Tuning a nanobody against a Microbacteriaceae PH domain-containing protein

The starting design is a 126-residue nanobody that sits against a largely helical, glutamate-rich face of its target, a PH domain-containing protein from Microbacteriaceae. Every structure and binding outcome here is computed, and nothing has been measured.

The target sequence, possibly a single domain of the protein: MKNTDEINEWLSELKSERKSLVTKQMVLGNTGAMGALTWVLDTKADDEAVRLKINELEVKRNESMADEMAGVGYGAMIEALKWVLRPQ

The starting nanobody: EVQLQASGGGLVQAGGSLRLSCAASGRTVSRINTAWFRQAPGKEREFVTAIRGYTGSTSYTDSVKGRFTISRDNAKNTVYLEMNSLKPEDTAVYYCATSPSSGYFSASYEENYNYWGQGTQVTVSS

In silico complex, binder last:
């Protein structure tokens, strides 16, 4: 899994990028990634907790298929959590 | 705040190969998403391929899968497009573009890219 410093580094970049976001998809992507990374830090999630959260979010994304913007938000959360699972 | 310089275009015979470069400044390519788009004369600009900065995930339009490879060199802060088995229909101006590092979005939608390079001409003769 990625360590706390790597996660905080990306969170810092996500915060700094807010002024460059020009589409709804960019905003939802930013918010989704920040929410997922913050959740990992706040709950001290381990590898299994992250895998379970990904599965939960995939179900929610499938339930939201008619809402393209909800799909972008869930997709961003899922991609951030998959990144967390990768080796340092 | 990101500046992009696309290069490596030229004239090549059908079946040939080219490697395009997109040199970035202002942000590191390992932290931003980078895509290649192309525009043939008289046509709309179309998505070719993308690489996500933090995840390294790649995507390709169907017509280039198996022939084109996107990659990056973090030391040179450069993204590459290796084009093999080139066809006359690959003739276009190729543009690199970047988006914020934020997670998932539709990579093929050019409105999701906020910085663009000048482009480099690729011409494939039959």
């Amino acid at each position: 899994m990625k360590n706390t410093d790597e996660i905080n580094e990306w969170l810092s970049e996500l915060k700094s990028e807010r002024k460059s976001l020009v589409t709804k998809q960019m905003v939802l992507g930013n918010t989704g990634a920040m929410g997922a990374l913050t959740w990992v830090l706040d709950t001290k999630a381990d590898d299994e907790a992250v895998r379970l959260k990904i599965n939960e979010l995939e179900v929610k994304r499938n339930e939201s298929m008619a809402d393209e913007m909800a799909g972008v938000g869930y997709g961003a959360m899922i991609e951030a959590l998959k990144w967390v699972l990768r080796p340092q | 705040e990101v500046q992009l310089q696309a290069s490596g275009g030229g004239l090549v015979q059908a079946g040939g190969s080219l490697r395009l470069s997109c040199a970035a400044s202002g942000r590191t390519v390992s932290r931003i998403n980078t895509a290649w788009f192309r525009q043939a004369p008289g046509k709309e600009r179309e998505f070719v391929t993308a690489i996500r900065g933090y995840t390294g995930s790649t995507s390709y339009t169907d017509s280039v899968k198996g022939r084109f490879t996107i990659s990056r060199d973090n030391a040179k802060n450069t993204v590459y497009l290796e084009m093999n088995s080139l066809k006359p229909e690959d003739t276009a101006v190729y543009y690199c573009a970047t988006s914020p590092s934020s997670g998932y979005f539709s990579a093929s939608y050019e409105e999701n890219y906020n910085y663009w390079g000048q482009g480099t001409q690729v011409t494939v003769s039959s």

Numbering runs sequentially along each chain, without an antibody scheme. In the binder's CDR1, R27 and R31 form salt bridges with target E9, E13 and E17. In CDR2, Y54 and T55 lie against target W83. CDR3 covers the rest, from target W10 and E17, across the loop holding L21 and T23, to Q25, M26 and the helix bearing G75 and A76.

All substitutions are in the binder. Each mutant is built on and compared with the reference, the best design so far, and its substitutions carry forward only if it takes over that role.

Please excuse the basic question, but what does S101→D + S102→L do to affinity? It sharply reduces predicted affinity. In the reference, S101 hydrogen-bonds to target W10 and E17, and S102 rests on target N30. The mutant has no reliable pose. Aspartate may repel E17 and leucine may crowd the site, but their effects cannot be separated.

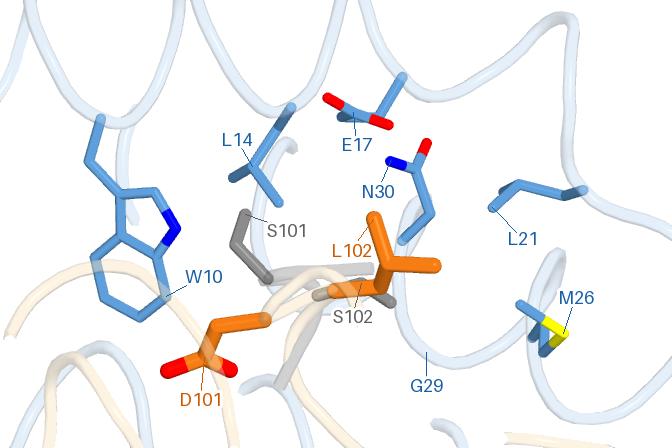
S101→D + S102→L near target W10, E17 and N30, with old side chains in gray, new ones in orange and target residues in blue. In every panel, a dashed line is a polar contact in that particular model; the description keeps to bonds found in a majority of the models.

What is the verdict on S102→D alone: tighter, looser or the same? Much looser, by prediction. The serine lies against target N30, whereas the aspartate mutant cannot be placed with confidence. A negative charge near target E13 and E17 is a plausible cause.

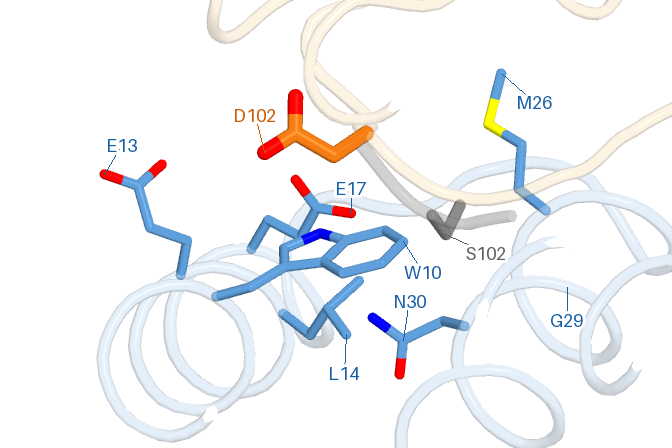
S102→D with target W10, E13, E17 and N30.

Does the S106→P mutant hold on as well as before? Yes, and it is predicted to hold better, so it becomes the reference. A backbone hydrogen bond to target Q25 gives way to proline packing against target Q25 and V72. The ring may also stiffen CDR3. Nearby, binder S101 settles on target M26 and S102 hydrogen-bonds to target W10 and E17, although CDR1 loses some salt bridging.

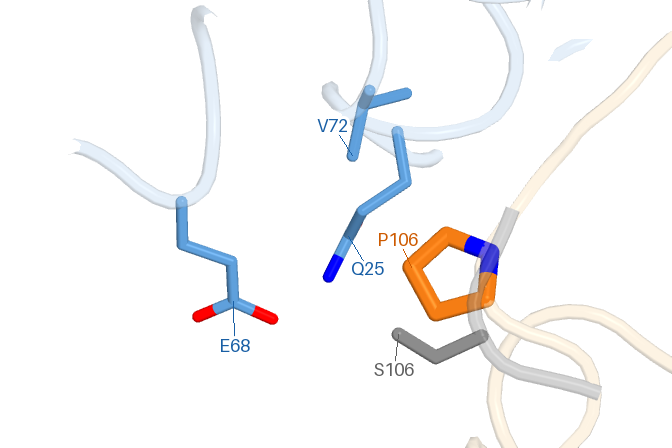
S106→P with target Q25, E68 and V72.

What does R27→S + S102→G do to affinity? Modelled affinity falls. R27 gives up its salt bridge to target E13, and glycine only grazes target W10 and E17, where S102 makes hydrogen bonds. Binder S101 takes over those bonds but leaves target M26. Either substitution could be responsible.

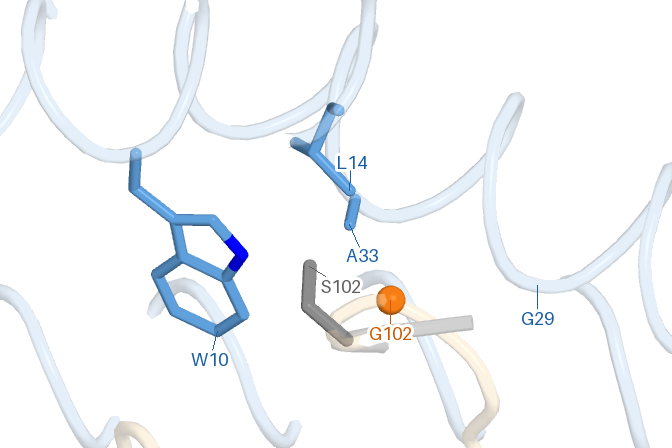
S102→G near target W10, L14, G29 and A33, with the old binder laid onto the new pose.

Is binding tighter, looser or unchanged with Y104→S + E111→S? The prediction is looser. Y104 covers target V72, G75 and A76, a surface whose small side chains leave room for a ring, and serine finds no lasting contact there. The serine at 111 only brushes target T23 and Q25, which the glutamate engages. Lost aromatic packing is a likely contributor.

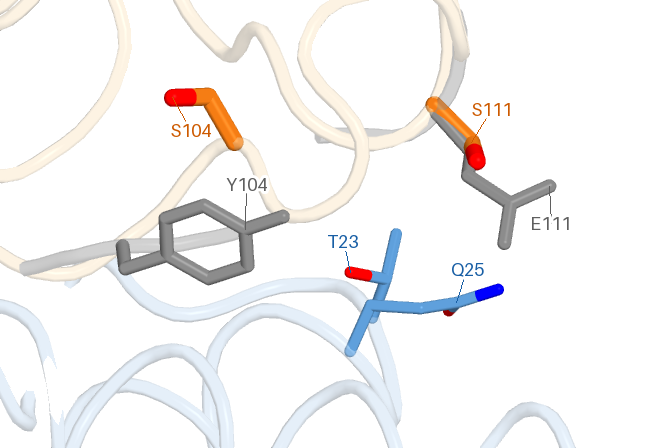
Y104→S + E111→S with target T23 and Q25, the old binder laid onto the new pose.

Does P100→L + S101→D keep its hold on the target? No, its predicted hold is far weaker. In the reference, P100 packs against target L21 and M26, and S101 against M26. No dependable pose remains. Aspartate at 101 again accompanies a steep drop, suggesting repulsion from target E17, though it is again paired with another change.

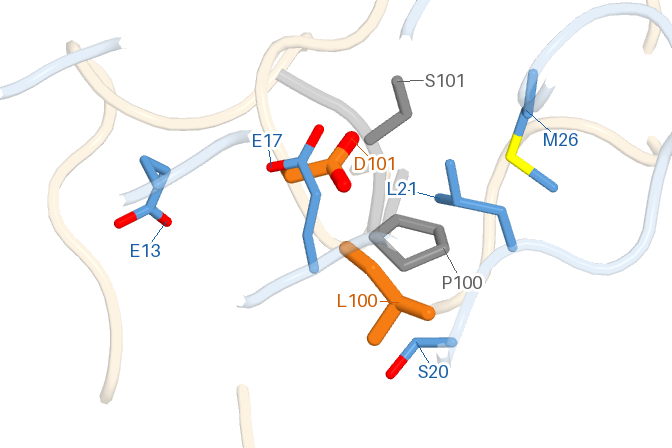
P100→L + S101→D near target E17, L21 and M26, with the mutant laid onto the earlier design's pose.

How does S101→R + E111→G affect affinity? It lowers the computed affinity greatly. Arginine trades the serine's contact with target M26 for a salt bridge to target E17, while glycine loses the glutamate's packing on target T23 and hydrogen bond to Q25. The new charge pair may not offset arginine's bulk or a floppier loop.

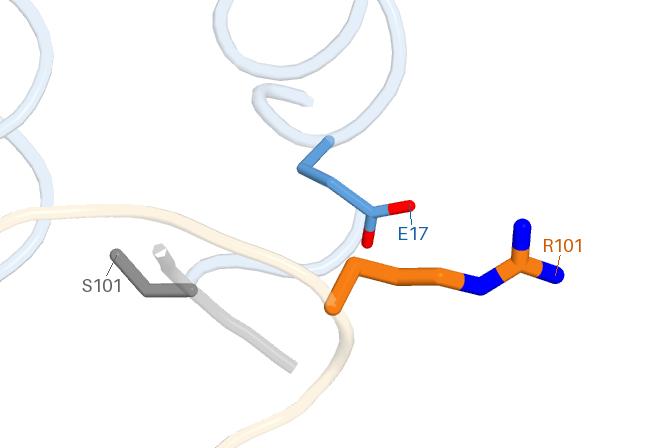
S101→R with target E17, the old binder laid onto the new pose.

What is the verdict on R31→K + S102→T? Predicted binding is tighter, and this mutant is the new reference. R31 pairs with target E9, whereas lysine bridges both E9 and E13. Threonine keeps the serine's hydrogen bonds to target W10 and E17 and adds packing against E17. Both preserve the original chemistry while seeming to refine the fit, and neither can be credited alone.

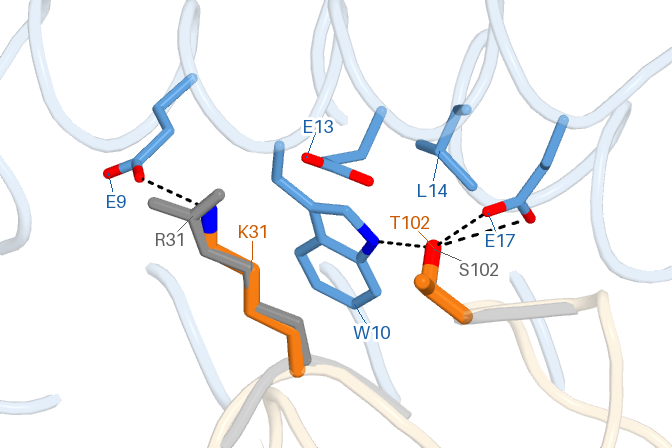
R31→K + S102→T with target E9, W10, E13 and E17.

Does the Y54→D mutant hold on as well as the reference? No, it is expected to hold far less well. The tyrosine packs against target W10, E13 and W83, with a backbone hydrogen bond to W83, and the mutant yields no trustworthy pose. Aspartate removes a ring from beside the tryptophans and probably repels target E9 and E13.

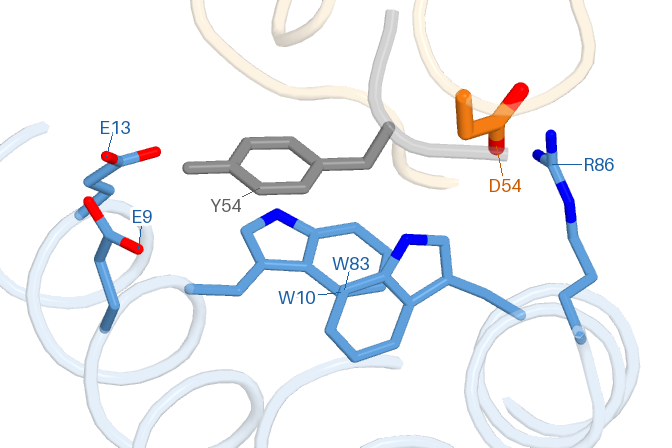
Y54→D with target E9, W10, E13 and W83.

What happens to affinity with F105→W + Y109→W? The prediction drops steeply. Position 105 shifts from target Q25 and M26 to V72. Position 109 stays on target Q25 and packs against E68 and M69, but loses its hydrogen bond to E68. Binder S57 also lets go of target E79, so the larger rings may be nudging the whole nanobody out of place.

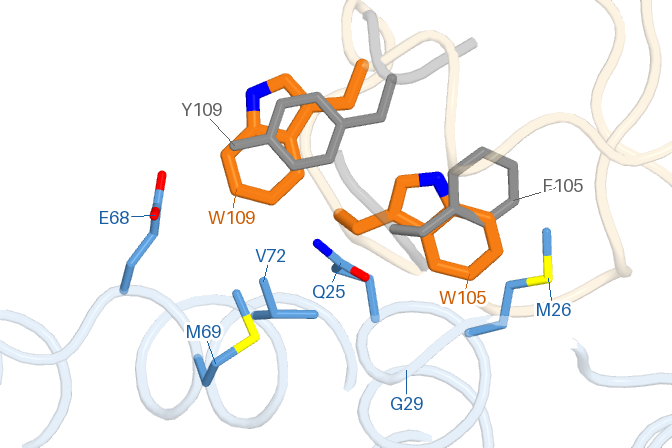
F105→W + Y109→W with target Q25, M26, E68 and V72.

Tighter, looser or the same for Y54→R? Looser, as modelled. Arginine forms salt bridges with target E9 and E13 and still touches target W10, but loses the tyrosine's contacts with W83. Binder R27 also loses its bridge to E13. Positive charge costs less here than negative charge, yet the site appears to prefer the aromatic ring to either.

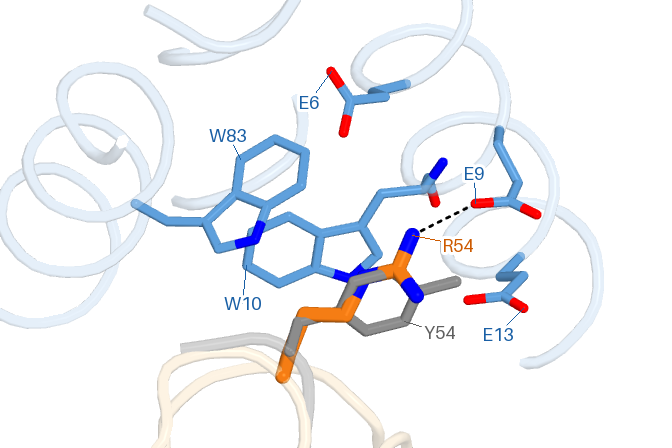
Y54→R with target E9, W10, E13 and W83.

Does the T55→D mutant hold the target as firmly? No, its computed grip is much weaker. Threonine packs against target W10 and E79. Aspartate keeps the backbone hydrogen bond to target R86 but brings a negative charge close to E79, which also loses its hydrogen bond from binder S57. Repulsion is the likely explanation.

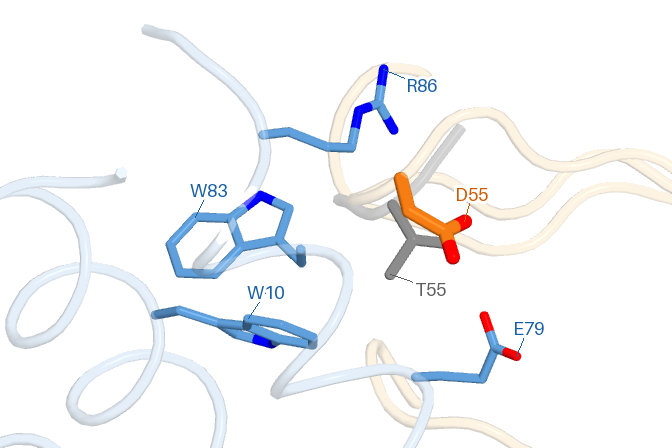
T55→D with target W10, E79, W83 and R86.

What does T55→V + S99→H do to affinity? It reduces it, the prediction says. Valine retains the threonine's contacts with target W10, E79 and R86. Histidine packs on target M26, which S99 hardly reaches, but binder P100 and S101 lose M26, and P100 also leaves target L21. Histidine may be displacing its neighbours, though the missing hydroxyl at 55 could matter too.

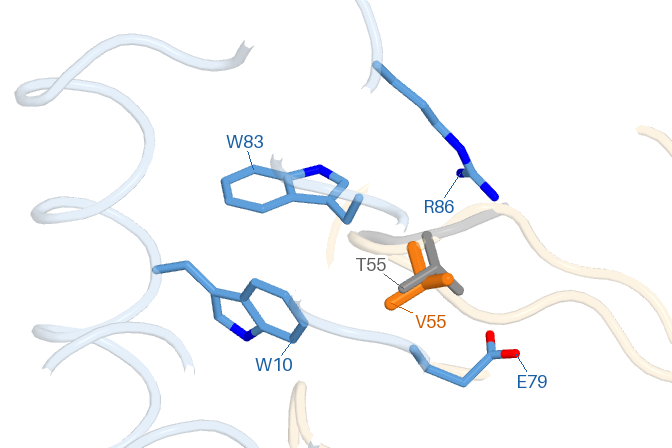
T55→V with target W10, E79, W83 and R86.

And the verdict on S57→T + N112→G? Binding is expected to be looser. S57 hydrogen-bonds to target E79, which threonine only skims. N112 hydrogen-bonds to target T23 and packs on M26, and glycine retains almost none of this. With binder P100 and S101 also slipping off M26, the asparagine may help seat CDR3.

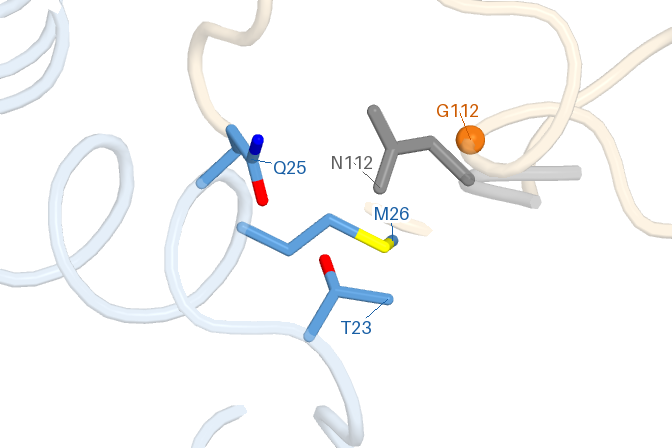
N112→G with target T23, Q25 and M26.

Does P100→V + F105→Y still hold on as well? Yes, and better still in the prediction, making it the reference. Valine packs against target S20 and L21, where proline lies on L21 and M26. Tyrosine keeps the phenylalanine's contact with target Q25 but not with M26. These contacts do not clearly explain the gain or show which substitution supplies it.

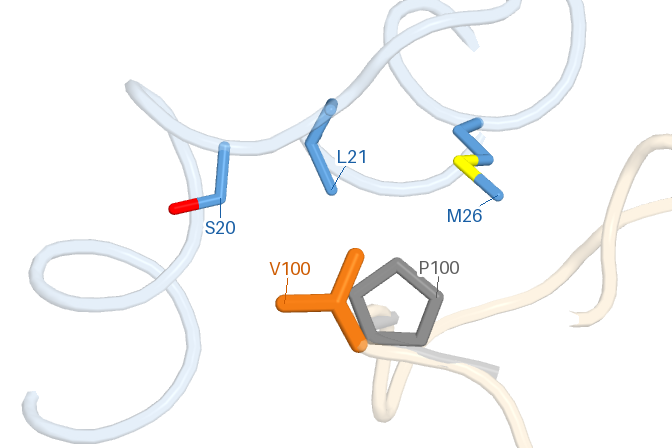
P100→V with target S20, L21 and M26.

How does affinity respond to S57→K + E111→S? Predicted affinity stays about the same, and the reference stands. Lysine packs on target E79 in place of the serine's hydrogen bond, and binder R52 joins it there. The serine at 111 loses most of the glutamate's contact with target T23. Both positions may be tolerant, or a gain may cancel a loss.

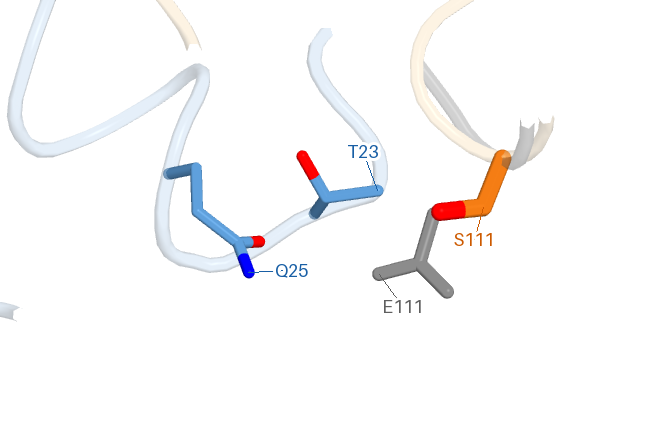
E111→S with target T23 and Q25.

Is R27→W + Y113→D tighter, looser or the same? Far looser, as computed. In the reference, R27 pairs with target E13 and Y113 makes only glancing contact with target M26. The mutant has no credible pose. Losing the salt bridge and adding negative charge could both hurt, and Y113 may also support the CDR3 loop.

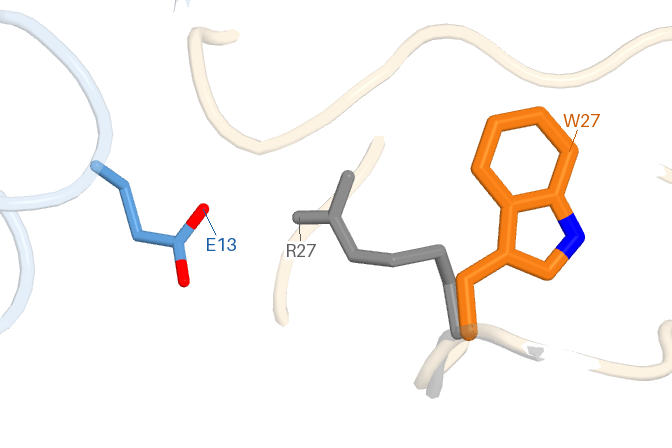
R27→W near target E13, with the mutant laid onto the earlier design's pose.

The best design overall carries R31→K + P100→V + S102→T + F105→Y + S106→P. It is predicted to bind far better than the start, with a confidently modelled interface.

Its sequence: EVQLQASGGGLVQAGGSLRLSCAASGRTVSKINTAWFRQAPGKEREFVTAIRGYTGSTSYTDSVKGRFTISRDNAKNTVYLEMNSLKPEDTAVYYCATSVSTGYYPASYEENYNYWGQGTQVTVSS

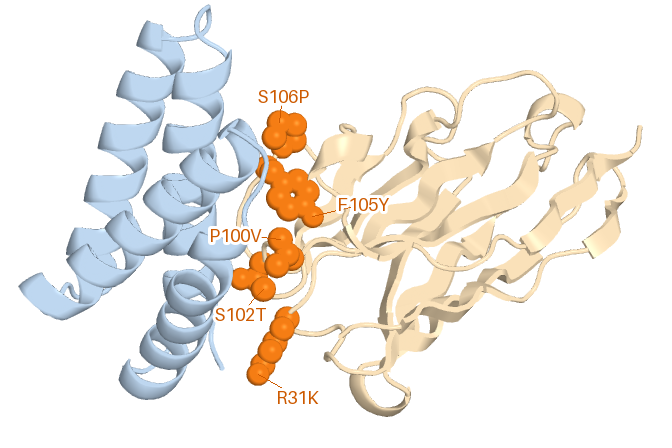
The final complex, with the target pale blue, the binder pale orange and side chains that differ from the start as orange spheres.

So what does this target want from a binder? The predictions favor positive side chains at binder 27 and 31, facing target E9 and E13, and an aromatic ring at 54 beside target W10. They favor small hydroxyl-bearing residues at 55 and 102, the first against target E79 and W83, the second hydrogen-bonding to W10 and E17.

Along CDR3, the favored set has valine at 100 on target L21, serine at 101 on M26 and asparagine at 112 bonded to T23. Tyrosines at 104, 105 and 109 and proline at 106 cover the surface from target Q25 to E68, V72 and A76. Only the proline's benefit is shown in isolation, and binder 57 and 111 seem more negotiable.

The predictions argue against aspartate at binder 54, 55 and 102, and probably 101, all near target glutamates. They also discourage paired tryptophans at 105 and 109, glycine in place of contacting side chains, and giving up close packing for an extra salt bridge.